User: What surface does this minibinder cover on its target, a methyltransferase small domain-containing protein from Endopterygota?

Target: MEELKNAAYFTEYEDLEVHEIMLRDRPRQEAYKNAIMNNTSLFRDKVVMDVGAGTGILSVFCAKAGAKLVYAVEASNLAKVALSVIEENNLTSIVKVCLIL

Starting binder: MKQLDKLRKVLEEVKPEIDIDVEEVLKSFEVGLDQYLKDSGEKDSDIEDDFTIIKDGDKLYFLELNKNGDPVLFVVADDGSVKIIDVN

In silico complex, binder last:
């Protein structure tokens, strides 16, 4: 599986805030990735809500595990990042980004 | 509880698109989280504000990280009972 297609993309845009978030969160993202990808039967054909989606990475894992619908809920400007991540992974038909203030 | 307020906002946003009972989901989350905190000895302030919910018919699964960064999954059955599931 191609890891996080858009990681290099954000570095190219030199968005330091996003870059710092991804670096700090790497162990957290790996723990979630393993929990999701080792338990795909839990996600297959299910509706999932990723509350506090951040960059959308966990939502991508949920969709790749087979979820039929994922709500990627993010209140901050990271919702814009999440949209780009989901588009680059070709998951716009499954993952819906929700900006909730 | 901070997580409950956040969850309510999320559920009200998605409710028109999926068939959910907001109050039922909020109660299930509160019950499950209370049980997890009691069992683990963790404080409400020690857990993340972020979490993942998987809806499987009438069952709700809640996935989040504990204070050590380990994934915790719990399920609240339609009878209100709570199970904690090892996802490692």

Advisor: It covers the target's strand from Lys46 to Val51, a helical face bearing Arg28, Tyr32 and Leu42, and a patch around Tyr71, Val73 and Ile100. All structures and binding effects here are a model's predictions, not measurements.

User: In the binder's first strand, Ile54 touches target Leu42, Phe43, Lys46 and Val48, while Lys55 forms a backbone hydrogen bond with target Val47. Where does I54V/K55R stand relative to the start?

Advisor: Far behind in predicted binding, so the start stays. Arg55 keeps the backbone bond, but Val54 no longer reaches Leu42. The shorter side chain may underfill this hydrophobic patch, though arginine could share the blame.

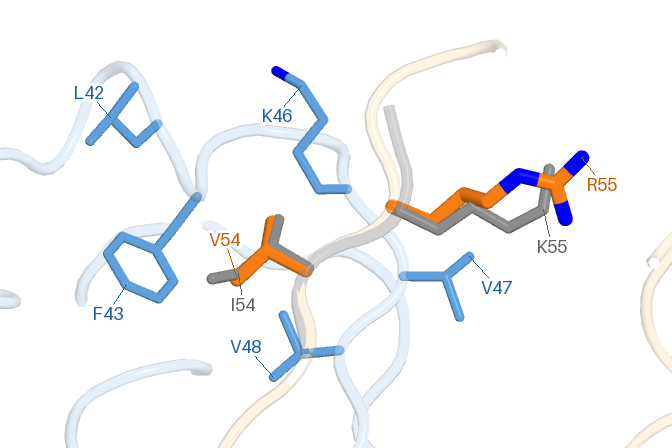
I54V/K55R beside target Leu42, Phe43 and Val47, with old side chains gray, new ones orange and target residues blue. Each close-up shows one of several predicted models, with close polar atoms joined by dashes; a bond that most other predictions lack is treated as absent in the text.

User: Binder Glu13, in the first helix, touches target Ile100. Binder Phe51, in the first strand, meets target Val51 through packing and a backbone bond. Predict the consequence of E13Y/F51I.

Advisor: Probably no change in engagement, and neither substitution is kept. Tyr13 adds target Cys98 to its contacts, and Ile51 preserves both interactions, suggesting that position 51 needs no aromatic ring.

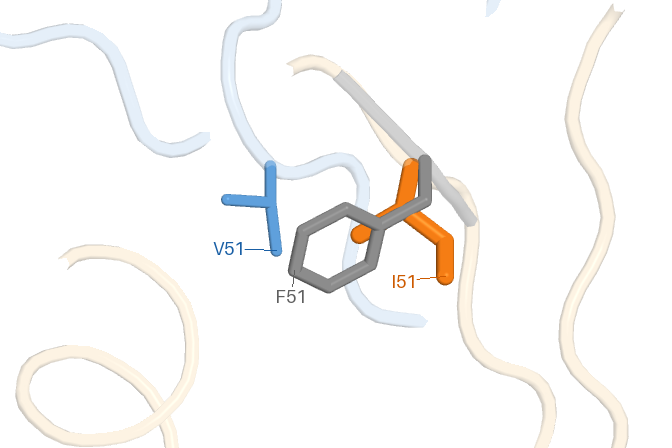
F51I with target Val51.

User: Binder loop residue Asp50 forms a salt bridge with target Arg28 and touches target Gly52. Binder Ile53 lies against target Met49, bonded to its backbone. Is D50V/I53W worse at binding than the start?

Advisor: Yes, it is predicted to be worse and is dropped. Trp53 keeps the Met49 contacts, but Val50 only grazes the target and cannot pair with arginine. The lost charge or tryptophan's bulk could be responsible.

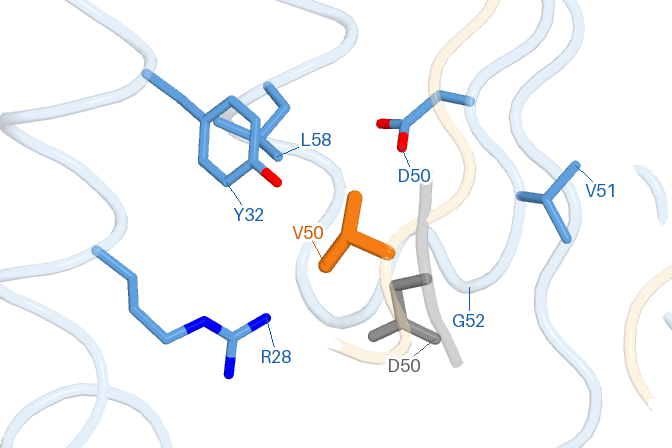
D50V near target Arg28, Tyr32 and Gly52.

User: Binder Glu64, in the second strand, only brushes target Tyr32. Will E64V let the binder engage more strongly?

Advisor: Yes, more strongly in the prediction, making this the best design so far. Val64 is just as peripheral, but binder Thr52 now rests against Tyr32 and hydrogen-bonds to it. Valine favors strands, so it may help indirectly by settling the sheet.

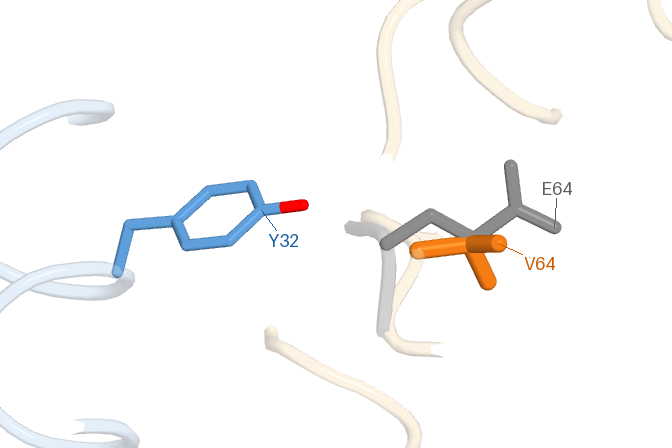
E64V with target Tyr32.

User: Besides that Thr52 contact, binder Pro71 in the third strand touches target Ala31 and Ala35. Where does T52I/P71V stand against the best design so far?

Advisor: Ahead in modelled binding, and both substitutions carry forward. Ile52 gives up threonine's hydrogen bonds but nestles among target Tyr32, Leu58 and Cys62, while Val71 adds Tyr32 to its contacts. Better filling of a hydrophobic pocket is plausible, as is a more regular strand without proline.

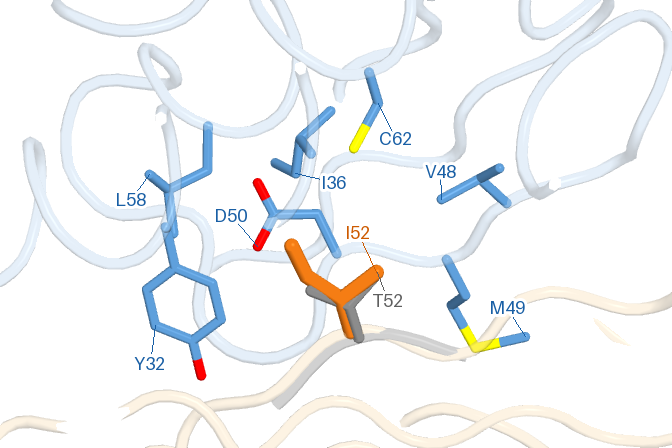
T52I among target Tyr32, Leu58 and Cys62.

User: Binder Glu17, in the first helix, touches and hydrogen-bonds to target Tyr71. Binder Lys55 has only its backbone bond to target Val47. What do you expect from E17I/K55F?

Advisor: Probably stronger engagement, so this becomes the best design so far. Ile17 makes little contact with Tyr71, while Phe55 keeps the backbone bond and lies across target Val47 and Met49. Covering those nonpolar side chains is the likelier benefit, although neither substitution appears alone.

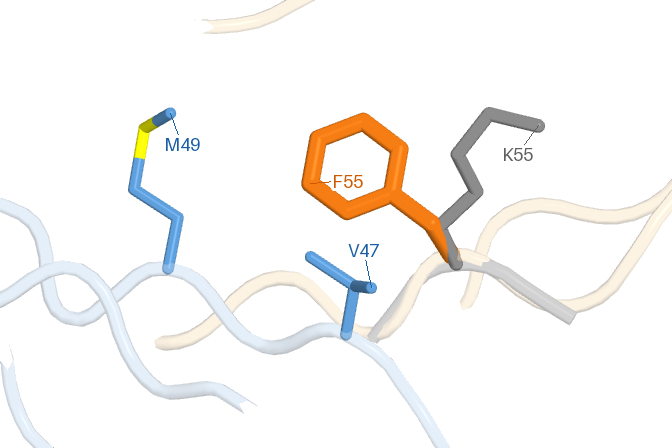
K55F with target Val47 and Met49.

User: Binder Phe51 still pairs with target Val51, and binder Ile52 sits among target Tyr32, Leu58 and Cys62. Does F51Y/I52A bind worse than the best design so far?

Advisor: Yes, the prediction is worse, and it is set aside. Tyr51 retains phenylalanine's interactions, whereas Ala52 scarcely reaches the target. A methyl group probably leaves the pocket too empty.

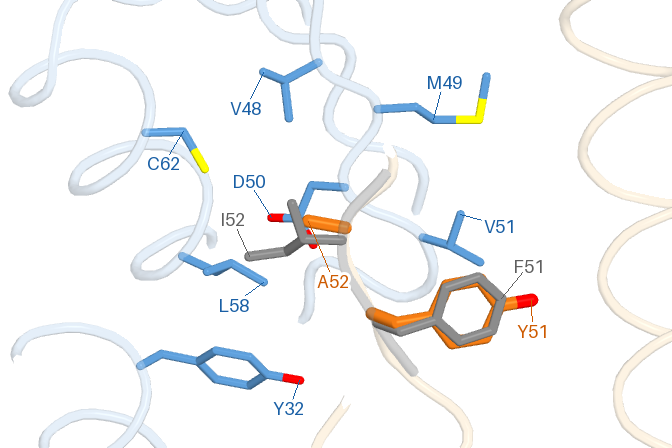
F51Y/I52A near target Tyr32, Val51, Leu58 and Cys62.

User: Binder Phe55 covers target Val47 and Met49. Binder Leu65, in the second strand, touches target Arg28 and Tyr32, with a backbone hydrogen bond to the latter. Will F55Y/L65W strengthen engagement?

Advisor: No, predicted engagement is far weaker, so neither stays. Tyr55 retains only its backbone bond. Trp65 touches Tyr32 and target Leu58 but loses Arg28 and the hydrogen bond. The hydroxyl may suit a nonpolar patch poorly, or tryptophan may crowd the interface.

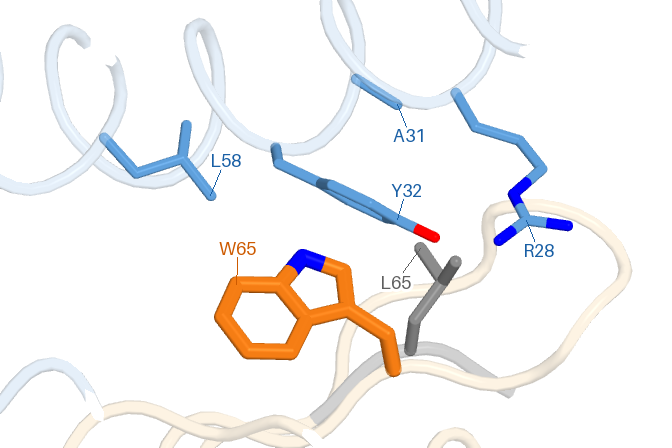
L65W near target Arg28, Tyr32 and Leu58.

User: Binder Ile18, in a loop, touches target Tyr71, and binder Phe51 lies on target Val51. How does I18A/F51E compare with the best design so far?

Advisor: Level in predicted binding, so nothing is replaced. Ala18 still touches Tyr71, and Glu51 keeps both the packing and the backbone bond. With even a charged residue tolerated, position 51 seems to contribute mainly through its backbone.

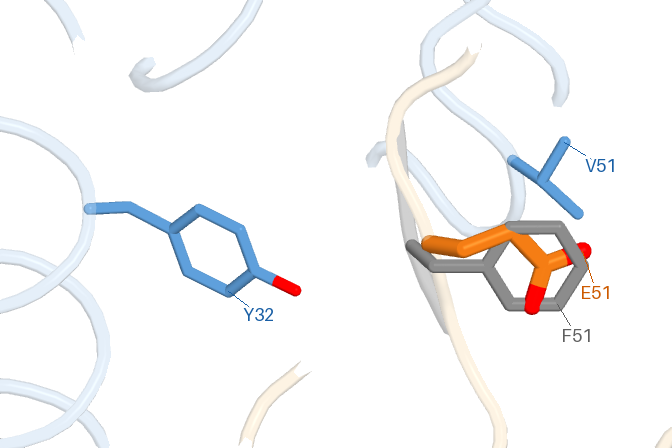
F51E with target Tyr32 and Val51.

User: Binder Leu7, in the first helix, only skims target Val51. Predict the effect of L7V.

Advisor: Probably weaker engagement, so leucine stays. Val7 has no consistent target contact, and the salt bridge between binder Glu48 and target Arg28 disappears. Losing leucine's faint contact explains little; valine may instead unsettle the helix or its packing within the binder.

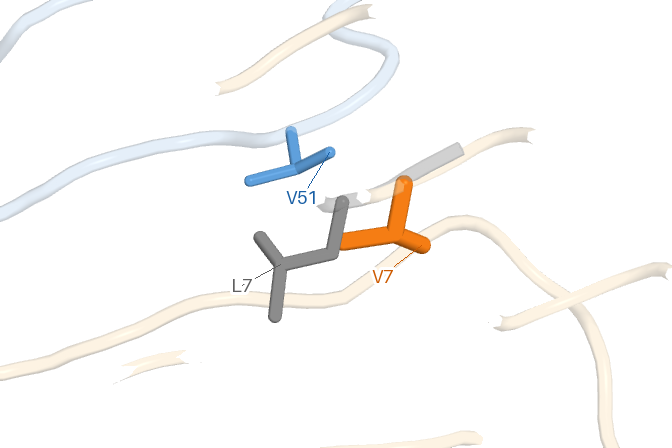
L7V with target Val51.

User: Binder Leu65 touches target Arg28 and Tyr32. Is L65G a poorer binder than the best design so far?

Advisor: No, they are predicted to be comparable, and leucine is retained. Gly65 keeps the backbone bond to Tyr32, while binder Leu63 trades target Phe43 for Tyr32 and Ala35. The side chain at 65 looks dispensable, perhaps because its neighbor compensates.

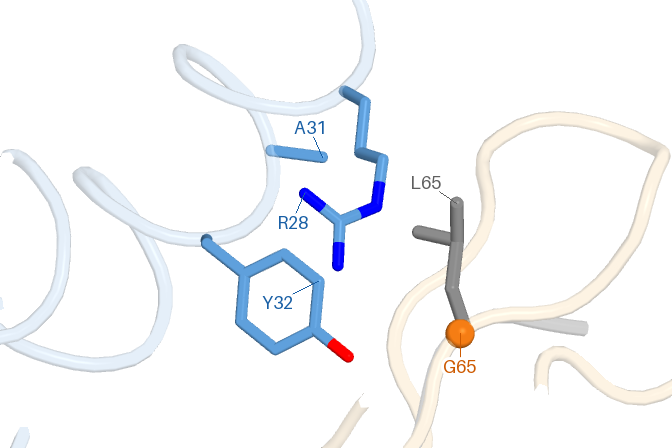
L65G near target Arg28, Ala31 and Tyr32.

User: Binder Ile52 occupies the pocket by target Leu58, and binder Phe55 covers target Val47 and Met49. Will I52W/F55K make the binder hold more strongly?

Advisor: No, much less strongly in the model, and it is discarded. Trp52 additionally reaches target Ile36, Phe43, Val48 and Asp50, while Lys55 keeps only the backbone bond. Extra contacts need not mean a better fit: tryptophan may overfill the pocket, and the ring at 55 is gone too.

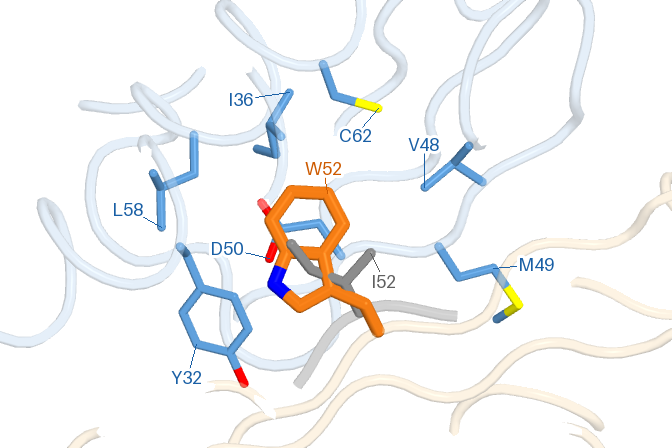
I52W among target Tyr32, Ile36, Val48, Leu58 and Cys62.

User: Binder loop residue Glu48 forms a salt bridge with target Arg28. Binder Ile53 touches target Val51 and bonds to the backbone of target Met49. Where does E48G/I53T stand?

Advisor: Behind the best design so far in predicted binding, so it is not kept. Gly48 makes no lasting contact, and Thr53 keeps the backbone bond but leans on Met49 instead of Val51. Either the missing charge pair or a more polar residue on this greasy strand could explain it.

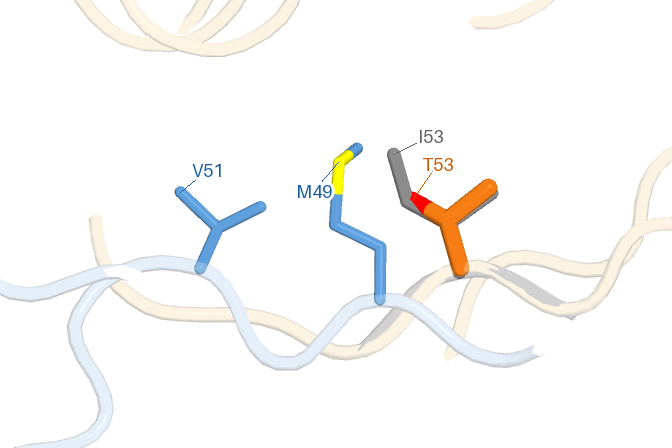
I53T with target Met49 and Val51.

User: Binder Phe51 rests on target Val51, and binder Phe55 on target Val47 and Met49. What should F51P/F55A do to engagement?

Advisor: Probably weaken it, and both phenylalanines stay. Each new residue keeps a backbone bond but loses its side-chain packing. Alanine cannot span the patch, and proline, lacking an amide hydrogen, may distort the strand.

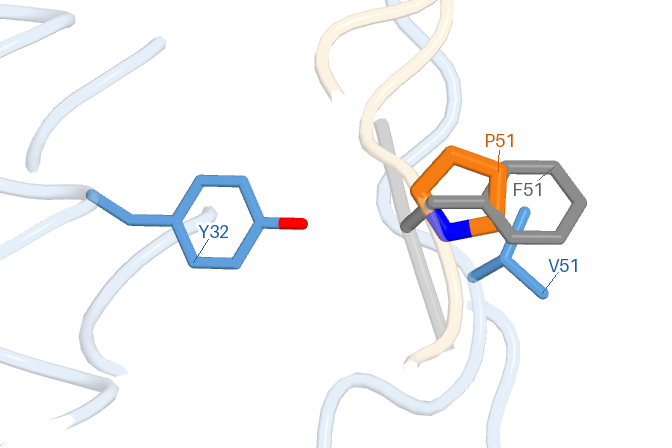
F51P with target Tyr32 and Val51.

User: Binder Leu11, in the first helix, touches target Met49, as does binder Phe55. Is L11A/F55A worse than the best design so far?

Advisor: Yes, far worse by prediction, so it is dropped. Ala11 loses steady contact, and Ala55 holds only the backbone bond to target Val47. Shortening both probably uncovers Met49, and may also loosen the helix against the binder's sheet.

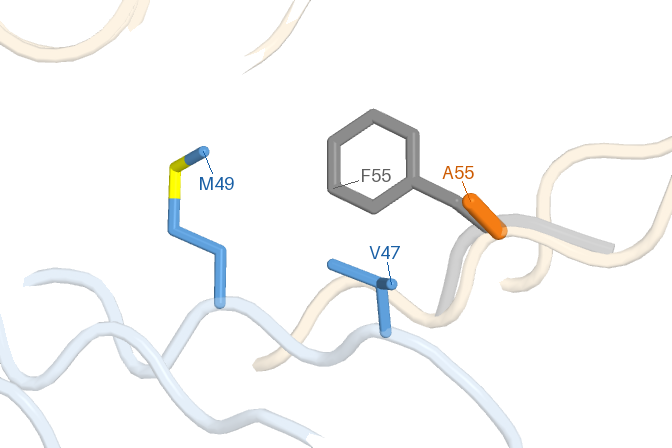
F55A with target Val47 and Met49.

User: Binder Val14, in the first helix, touches target Val73, and binder Phe51 pairs with target Val51. Will V14F/F51P give stronger engagement?

Advisor: No, weaker engagement is expected, and neither is adopted. Phe14 spreads across target Met49, Tyr71, Val73, Cys98 and Ile100, while Pro51 again keeps only a backbone bond. Proline could mask a benefit from the ring, or the ring could itself be too bulky.

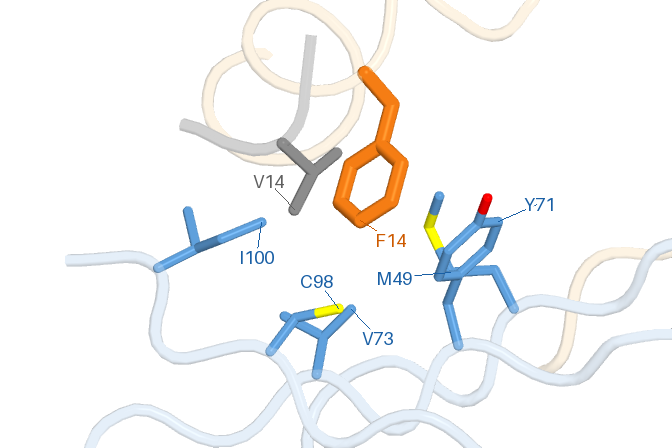
V14F among target Met49, Tyr71, Val73, Cys98 and Ile100.

User: Which design is best overall, and what does this target want?

Advisor: The best carries E17I/T52I/K55F/E64V/P71V and is predicted to bind far better than the start, with a confidently modelled interface.

Final binder: MKQLDKLRKVLEEVKPIIDIDVEEVLKSFEVGLDQYLKDSGEKDSDIEDDFIIIFDGDKLYFLVLNKNGDVVLFVVADDGSVKIIDVN

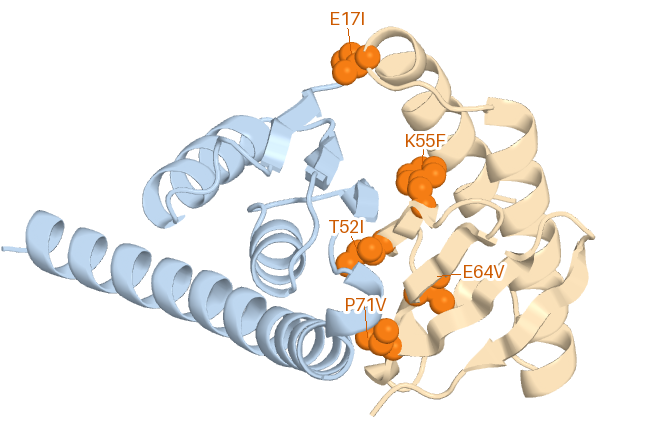
The final complex, with the target pale blue, the binder pale orange and side chains that differ from the start as orange spheres.

The predictions favor a binder strand whose positions 51, 53 and 55 pair with the backbone of target Val51, Met49 and Val47. Along it, they favor isoleucine at 52 for the pocket of target Tyr32, Leu58 and Cys62, isoleucine at 53 and 54, and phenylalanine at 55 over target Val47 and Met49. Position 51 accepts quite different side chains, and 65 can do without one.

Around that strand, they favor binder Leu7 and Leu11 in the helix, valines at 64 and 71, and acidic residues at 48 and 50 near target Arg28. They disfavor proline at 51, alanine or tryptophan at 52, and small or polar residues at 55, and no candidate adding tryptophan fares well. Most of these preferences come from paired substitutions, so each position's share remains an inference.